Nanobody designs against a DsrE family protein from a Nitrospinota bacterium

Target sequence: MAKKLGILLFNGPDSQDVHTAIGLAESALARGVEVDIFMMHKAVLNSAVPALEALADKGARITVCAHNADQLKAARSEKFHYGSQYDHANIVADSDRYLAFV

Starting nanobody, numbered sequentially along the chain like the target: EVQLQASGGGLVQAGGSLRLSCAASGSDFNVLTRAWYRQSPGKERELVAKSADGRTTYADSVKGRFTISNDAAKNTVDLQMNSLKPEDTAVYYCNALVVYRAGGVLVYDNVWGQGTQVTVSS

The two are predicted to dock like this:
Amino acid sequence: MAKKLGILLFNGPDSQDVHTAIGLAESALARGVEVDIFMMHKAVLNSAVPALEALADKGARITVCAHNADQLKAARSEKFHYGSQYDHANIVADSDRYLAFV
Amino acid sequence: EVQLQASGGGLVQAGGSLRLSCAASGSDFNVLTRAWYRQSPGKERELVAKSADGRTTYADSVKGRFTISNDAAKNTVDLQMNSLKPEDTAVYYCNALVVYRAGGVLVYDNVWGQGTQVTVSS
Repeated sequence: MAKKLGILLFNGPDSQDVHTAIGLAESALARGVEVDIFMMHKAVLNSAVPALEALADKGARITVCAHNADQLKAARSEKFHYGSQYDHANIVADSDRYLAFV
Repeated sequence: EVQLQASGGGLVQAGGSLRLSCAASGSDFNVLTRAWYRQSPGKERELVAKSADGRTTYADSVKGRFTISNDAAKNTVDLQMNSLKPEDTAVYYCNALVVYRAGGVLVYDNVWGQGTQVTVSS
């Protein structure tokens, strides 16, 4: 039975939240847990952190609020999905455990 | 760690009644949602009844026959099943969405109990 971990990132690169979330996500992936990360508000600026693309390469699904990314001119990656609060709601609904970094 | 324990299943004749109970145990958590699901062989697990924020929701197939309620004295959420039909035969699972704080992070955890078999004979 596969388990799903959902993670919300809200704070931008001035916070250590992205690095903490990457560590948790890597541990979860190593245990066969599916990982969904949603970034909104200033957290979309974490798109410039190279370890996030590496995390996507390891199988994490990373979704970025498209509106906030356009608004804040966040770095873009072909490895990320660009969506909205609708996608965030699906992550919350589908996750066995959900962590909110706010 | 939150744990759920379901009980009250069994064999009953069509038209009969059963009451399922789901007890939650653990420390330092709040329950946001309580629900009952069921699964028949060869079918997907389906929502039967859900209680959240003082509101209840029922699958169309059970409306008017099943009632979800809290029992504060026993610290359980119960499913009263009346006018049972053979198609209600399934394994019934209780489920809760809980929230607690761990360090600087809010944790929302979707917890499942073990199933209890309900069998309705014609």

All complexes described here were modelled, and the binding outcomes drawn from them are predictions rather than measurements.

The first design combined N30I in the nanobody's CDR1 with V105G, V107L and Y108L in CDR3, and was a far poorer predicted binder than its parent, the starting sequence. It could not be placed reliably on the target. In the parent, N30 had no stable contact, V105 lay against target L99 and F101, V107 against target R97 and L99, and Y108 both touched and made a backbone hydrogen bond with target Y98. Disturbing this much of the contact surface probably explained the loss.

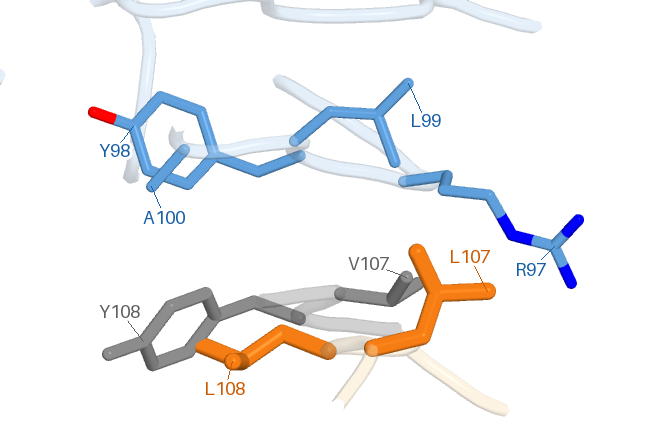
Y108L and V107L laid onto the parent's pose near target R97, Y98, L99 and A100, with old side chains gray, new ones orange and target residues blue. The close-ups each come from a single predicted structure, whose polar contacts are dashed; the text counts only contacts that most of the models share.

G104K with L106I, again on the starting sequence, was predicted to strengthen binding. Binder G104 had made no lasting contact, whereas lysine formed a salt bridge with target D17. Binder I106 kept leucine's backbone hydrogen bond to target A100. The new charge pair was the likelier source of the gain, though it was not tested alone. This design became the parent.

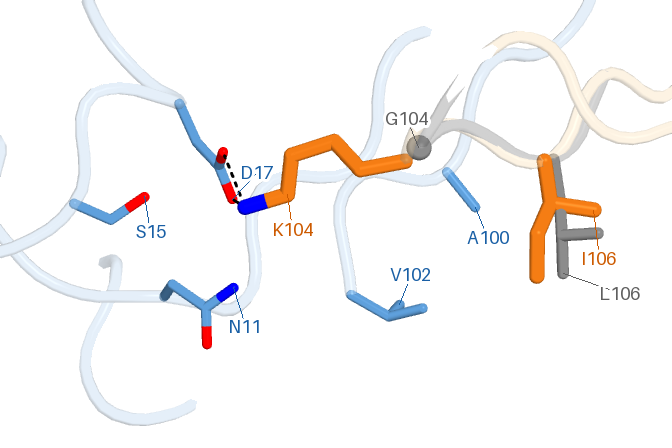
L106I and G104K beside target N11, S15, D17, A100 and V102.

With K104G, V105I, I106L and V107I, the modelled interface deteriorated. The salt bridge to target D17 disappeared, while the isoleucines at binder 105 and 107 met the same target residues as the valines had. Any benefit from their extra bulk apparently did not offset undoing the earlier pair of substitutions.

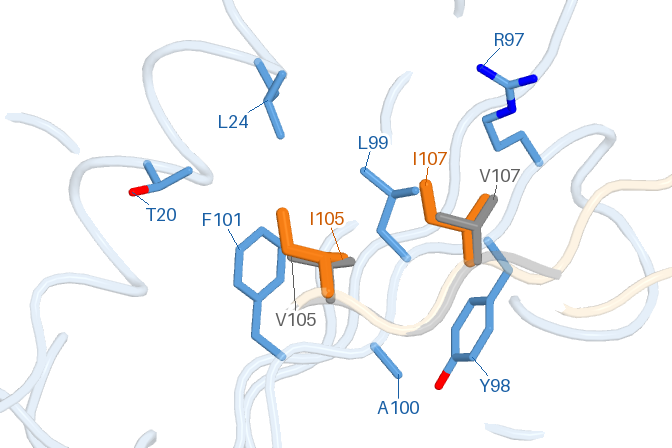
V105I and V107I among target T20, L24 and R97 to F101.

K104N, I106E, D109Y and N110Q together were predicted to weaken binding greatly. No dependable complex emerged. The substitutions removed the charges behind two salt bridges, binder K104 to target D17 and binder D109 to target R97, and changed residues whose backbones had bonded to target A100 and D96. Lost charge pairing was a plausible cause, but the four effects could not be separated.

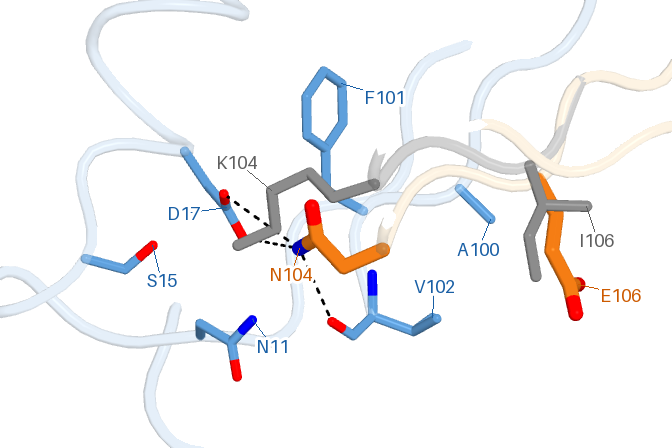
K104N and I106E near target N11, S15, D17 and A100 to V102.

The design carrying V105I, I106R, V107I and N110K was a better predicted binder. Binder K110 kept asparagine's backbone bond to target D96 and added hydrogen bonds to the backbones of target A93 and S95, where a long side chain ending in an amine could suit the carbonyl oxygens. Binder Y100 also gained a hydrogen bond to target R97. The two isoleucines and R106 preserved their predecessors' contacts. All four substitutions were carried forward in the new parent, with the credit unassigned among them.

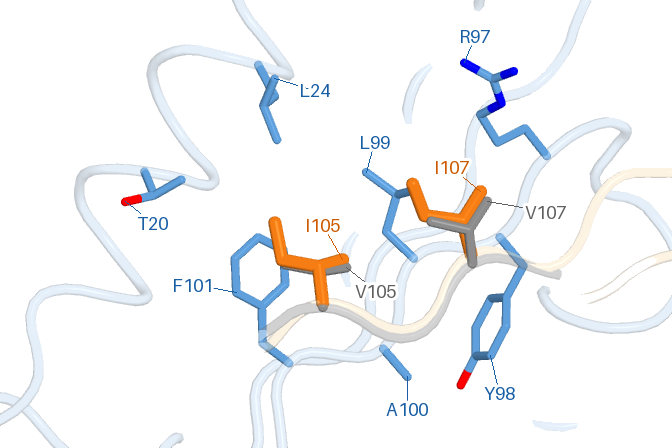
V105I and V107I with target T20, L24 and the stretch from R97 to F101.

I105Q with K110I gave a much poorer predicted binder, and its position on the target was uncertain. Glutamine put a polar amide where isoleucine had covered the hydrophobic target residues L99 and F101. Isoleucine at binder 110 had no side-chain donor to replace lysine's bonds to target A93 and S95. Either mismatch could have been responsible.

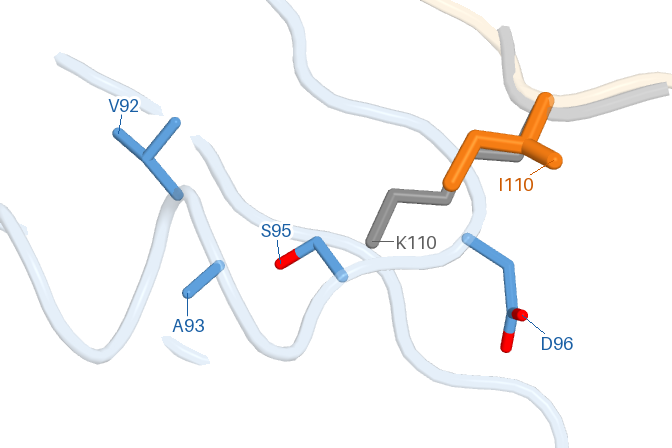
K110I laid onto the parent's pose beside target V92, A93, S95 and D96.

Y100T and K104R were together predicted to weaken binding. Binder R104 maintained the salt bridge with target D17, with less close contact than lysine, and added a hydrogen bond to the backbone of target V102. Threonine at binder 100, much shorter than tyrosine, lost the hydrogen bond to target R97, which seemed the likelier cost.

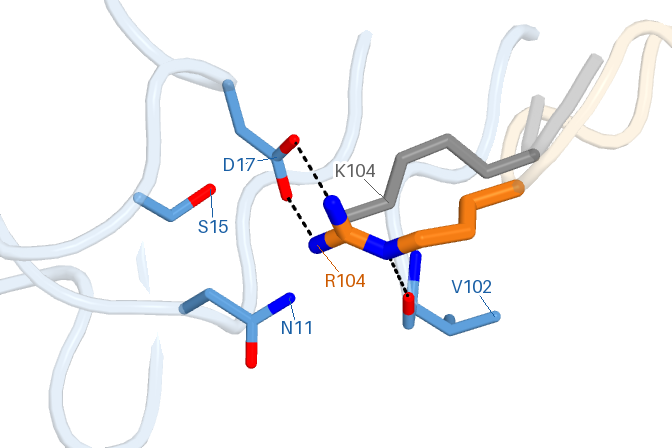
K104R with target N11, S15, D17 and V102.

The modelled interface also deteriorated with Y100I and R106Y. Binder Y106 held the backbone bond to target A100 and newly leaned against target V102, but isoleucine at binder 100 could not hydrogen-bond to target R97. Close contacts also lapsed between binder I105 and target L99, and between binder D109 and target R97, suggesting that the loop sat less snugly.

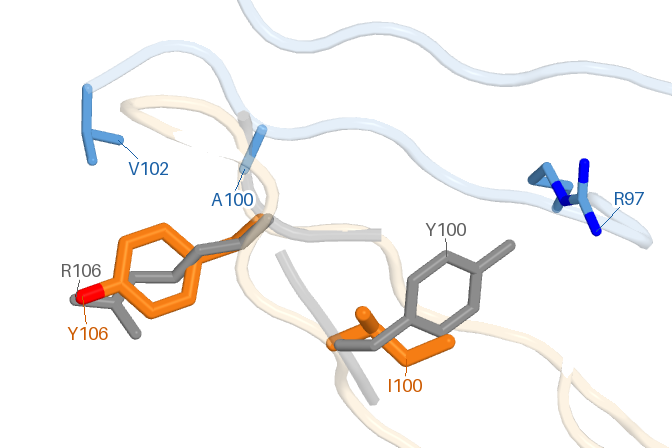
R106Y and Y100I near target R97, A100 and V102.

Combining Y100F, I107T, Y108R and K110R produced a far poorer predicted binder with no well-defined binding mode. Phenylalanine lacked the hydroxyl that had probably bonded to target R97, and threonine brought polarity next to target L99. The arginines replaced the binder's ring beside target Y98 and its lysine beside target A93 and S95. The result said little about any one substitution.

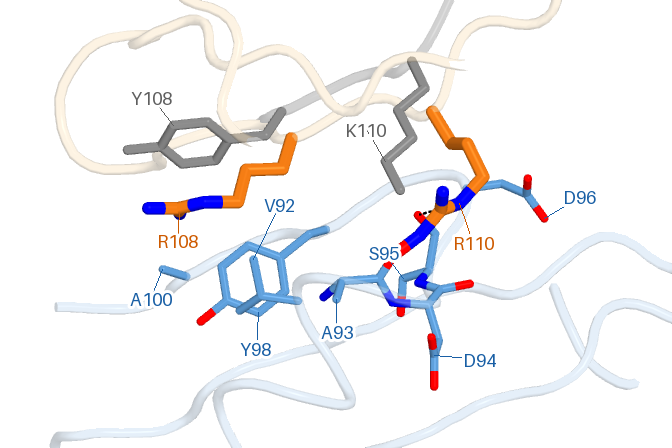
Y108R and K110R alongside target V92 to D96, Y98 and A100.

I105L with I107L was predicted to weaken binding sharply. The model no longer settled on an arrangement, although the residues that had covered target R97, L99 and F101 kept their size and hydrophobicity. Shape therefore seemed to matter. Isoleucine and valine branch at the beta carbon and favor an extended strand, which would suit a CDR3 pairing with the target's backbone, whereas leucine branches farther out.

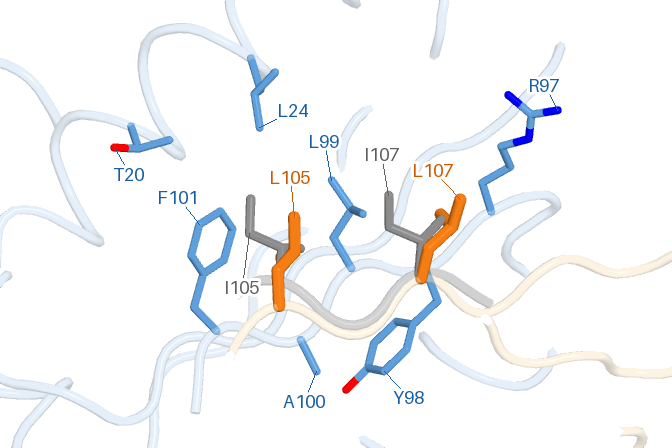
I105L and I107L facing target T20, L24 and R97 to F101.

Under I105V, I107P, Y108I and D109G, the modelled interface deteriorated badly and could not be located with confidence. Valine at binder 105 had been tolerated earlier, so the others were more suspect. Proline restricts the backbone and fits poorly within a strand, isoleucine removed the ring beside target Y98, and glycine gave up the salt bridge to target R97.

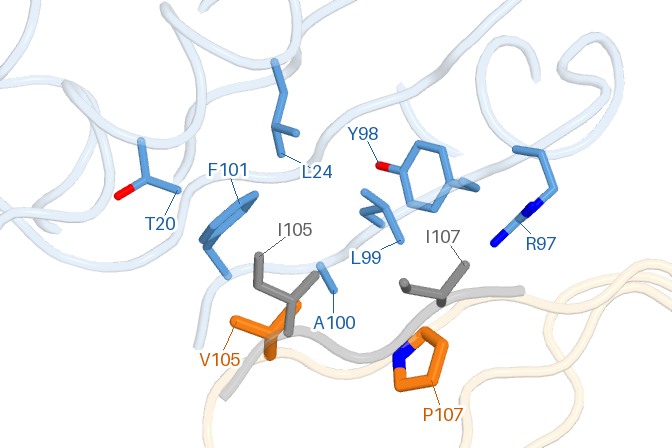
I105V and I107P next to target T20, L24 and R97 to F101.

Y100F, K104F, I107F and D109G made a much poorer predicted binder, again without a trustworthy complex. This set removed the groups that had formed salt bridges with target D17 and R97, along with the binder's Y100 hydroxyl. It also placed a bulky ring where isoleucine had fitted beside target L99. Added hydrophobic surface apparently could not replace the polar pairings.

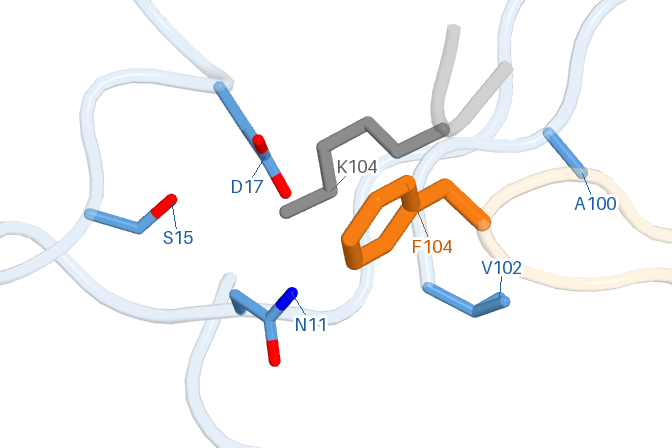
K104F near target N11, S15, D17, A100 and V102.

K104R alone left predicted binding essentially unchanged. Arginine again paired with target D17 and reached the backbone of target V102, so either long cationic side chain seemed adequate here. This pointed to Y100T as the liability when the two had been combined. The parent kept its lysine.

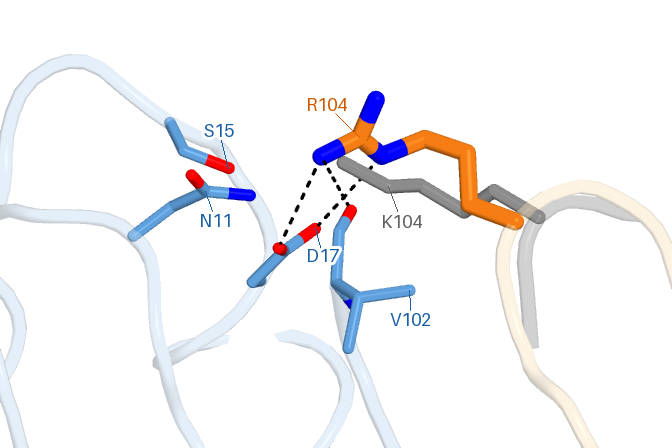
K104R beside target N11, S15, D17 and V102.

Y108R on its own was predicted to strengthen binding. Arginine preserved tyrosine's backbone bond and side-chain contact with target Y98, and also reached target V92. No new salt bridge appeared, so the benefit may have come from the reach and flexibility of its long chain. Binder R106 gained contact with target V102 and binder K110 with target S95, while binder K104 lay less closely against target D17 but kept its salt bridge. This design became the parent, and its result suggested that the earlier loss in a design containing Y108R had involved the accompanying substitutions.

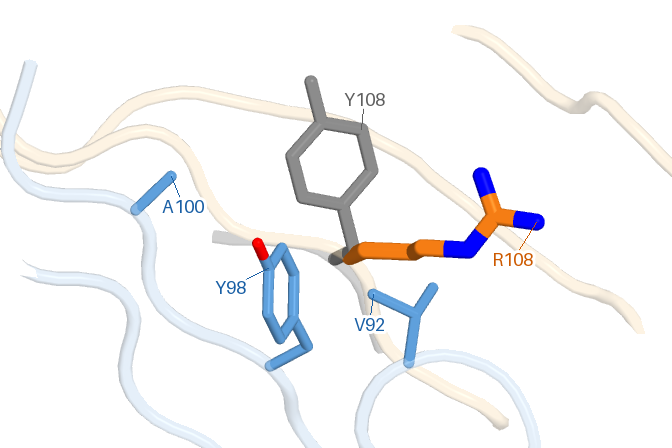
Y108R with target V92, Y98 and A100.

The single substitution Y100D gave a poorer predicted binder. Although aspartate might have been expected to attract target R97, it made no persistent contact. Tyrosine's hydrogen bond was gone, and binder I107 also lost touch with target R97. As with threonine and isoleucine at this position, the side chain was probably too short.

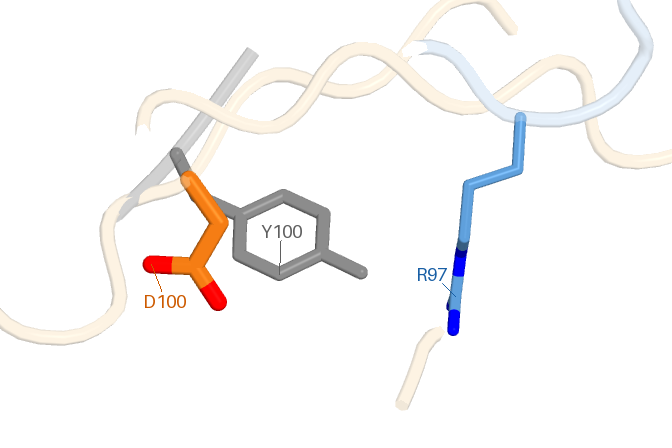
Y100D near target R97.

With I105T and I107V, predicted binding weakened. Binder T105 still lay against target L99 and F101, but brought a hydroxyl to that hydrophobic surface. The smaller V107 kept target L99 and lost target R97, and the hydrogen bond from binder Y100 to target R97 disappeared too. Both new residues were beta-branched, so branching alone appeared insufficient without matching bulk and hydrophobicity.

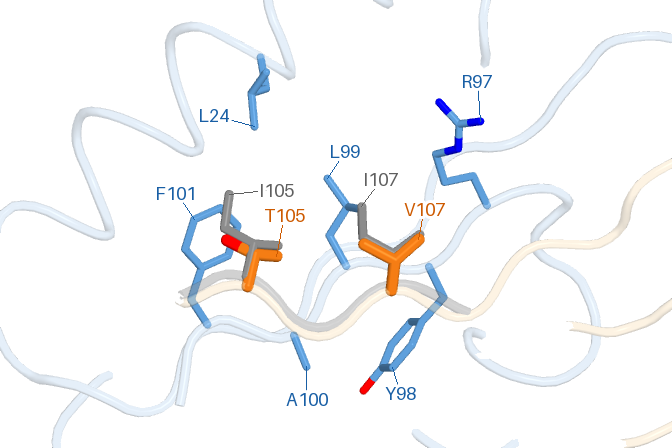
I105T and I107V among target L24 and R97 to F101.

The modelled interface deteriorated severely with D109N and K110Y. Binder N109 still touched target R97 but, being neutral, formed no salt bridge. Binder Y110 retained only the backbone bond to target D96, losing lysine's hydrogen bonds to target A93 and S95 and its close fit against target S95 and D96. Backbone pairing thus seemed insufficient at this end of the loop without the charged side chains.

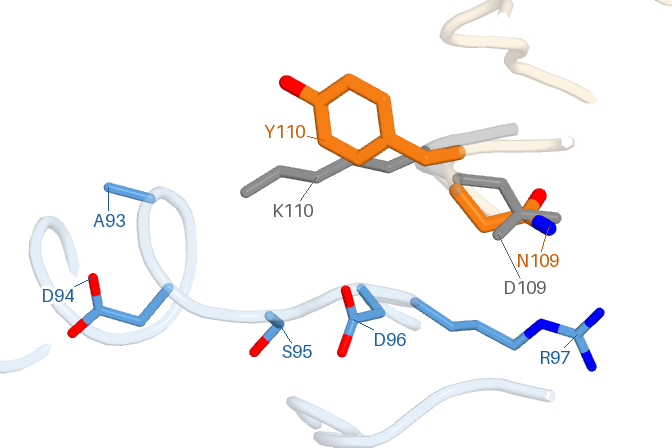
K110Y and D109N beside target A93 to R97.

I105Y, R106G, R108S and D109I yielded a far poorer predicted binder whose placement was unresolved. Glycine and serine removed the long side chains that had reached target V102, V92 and Y98, isoleucine removed the charge facing target R97, and tyrosine enlarged the residue over target L99 and F101. Glycine may also have loosened the strand, but no single cause stood out.

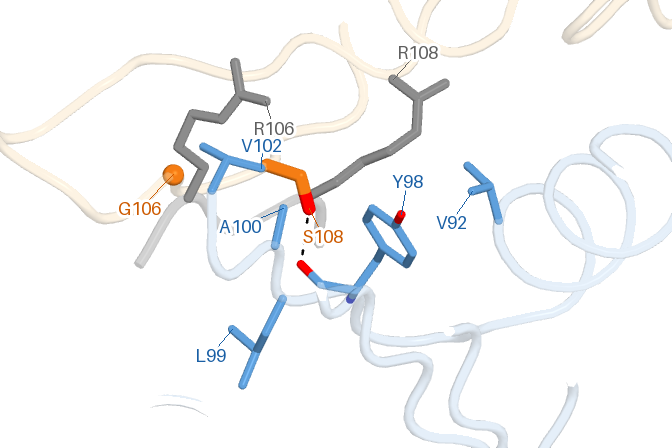
R108S and R106G near target V92, Y98, L99, A100 and V102.

K104S with I105Y was predicted to weaken binding substantially. Serine only grazed target D17 and F101, and the salt bridge was lost. Tyrosine kept contact with target L99 and F101 and extended to target L24, yet binder R106, R108 and K110 lost close contact with target V102, V92 and S95, respectively. The missing charge, a ring that displaced the loop, or both could have accounted for this.

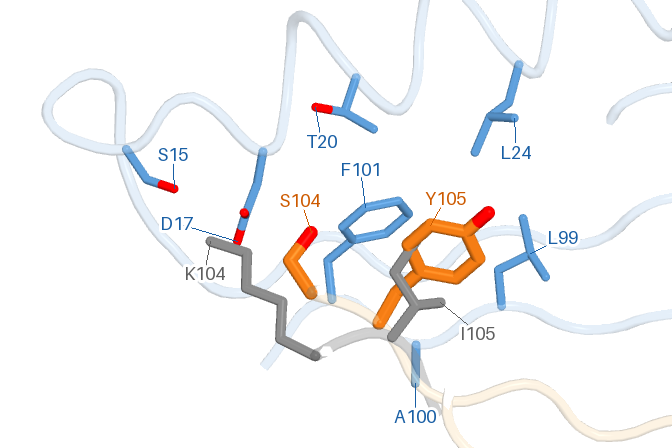
I105Y and K104S with target S15, D17, T20, L24 and L99 to F101.

The best design overall was the one obtained with Y108R alone, which differed from the start by G104K, V105I, L106R, V107I, Y108R and N110K. It was a far better predicted binder than the starting nanobody, though its modelled interface was only moderately confident. Outside CDR3, framework residue E1 also formed a salt bridge with target R97, a contact no substitution had tested.

Its sequence: EVQLQASGGGLVQAGGSLRLSCAASGSDFNVLTRAWYRQSPGKERELVAKSADGRTTYADSVKGRFTISNDAAKNTVDLQMNSLKPEDTAVYYCNALVVYRAGKIRIRDKVWGQGTQVTVSS

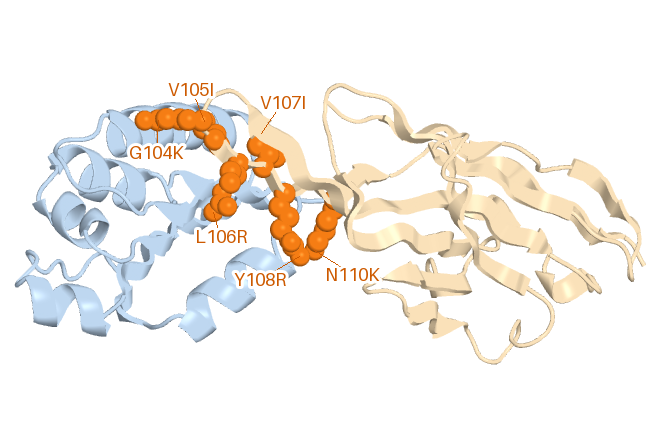
The whole final complex, with the target pale blue, the binder pale orange and side chains that differ from the start as orange spheres.

The predictions favored a CDR3 running as a strand along the target, with the backbones of binder 106, 108 and 110 bonded to target A100, Y98 and D96. Between these, binder 105 and 107 did best with hydrophobic, beta-branched side chains over target L99, F101 and R97, with isoleucine at both in the best design. Arginine was preferred to tyrosine at binder 108, beside target V92 and Y98. Binder 106 held its backbone bond with several side chains, and its arginine was never tested alone.

Around that strand, the predictions favored lysine or arginine at binder 104 for target D17, tyrosine at 100 and aspartate at 109 for target R97, and lysine at 110 for the backbone of target A93 and S95. They disfavored short side chains at binder 100, loss of charge at 104, 109 or 110, and leucine, polar or aromatic residues, glycine or proline as tried at 105 or 107. Apart from Y100D, these warnings came from combined substitutions, so they were less certain for any one position.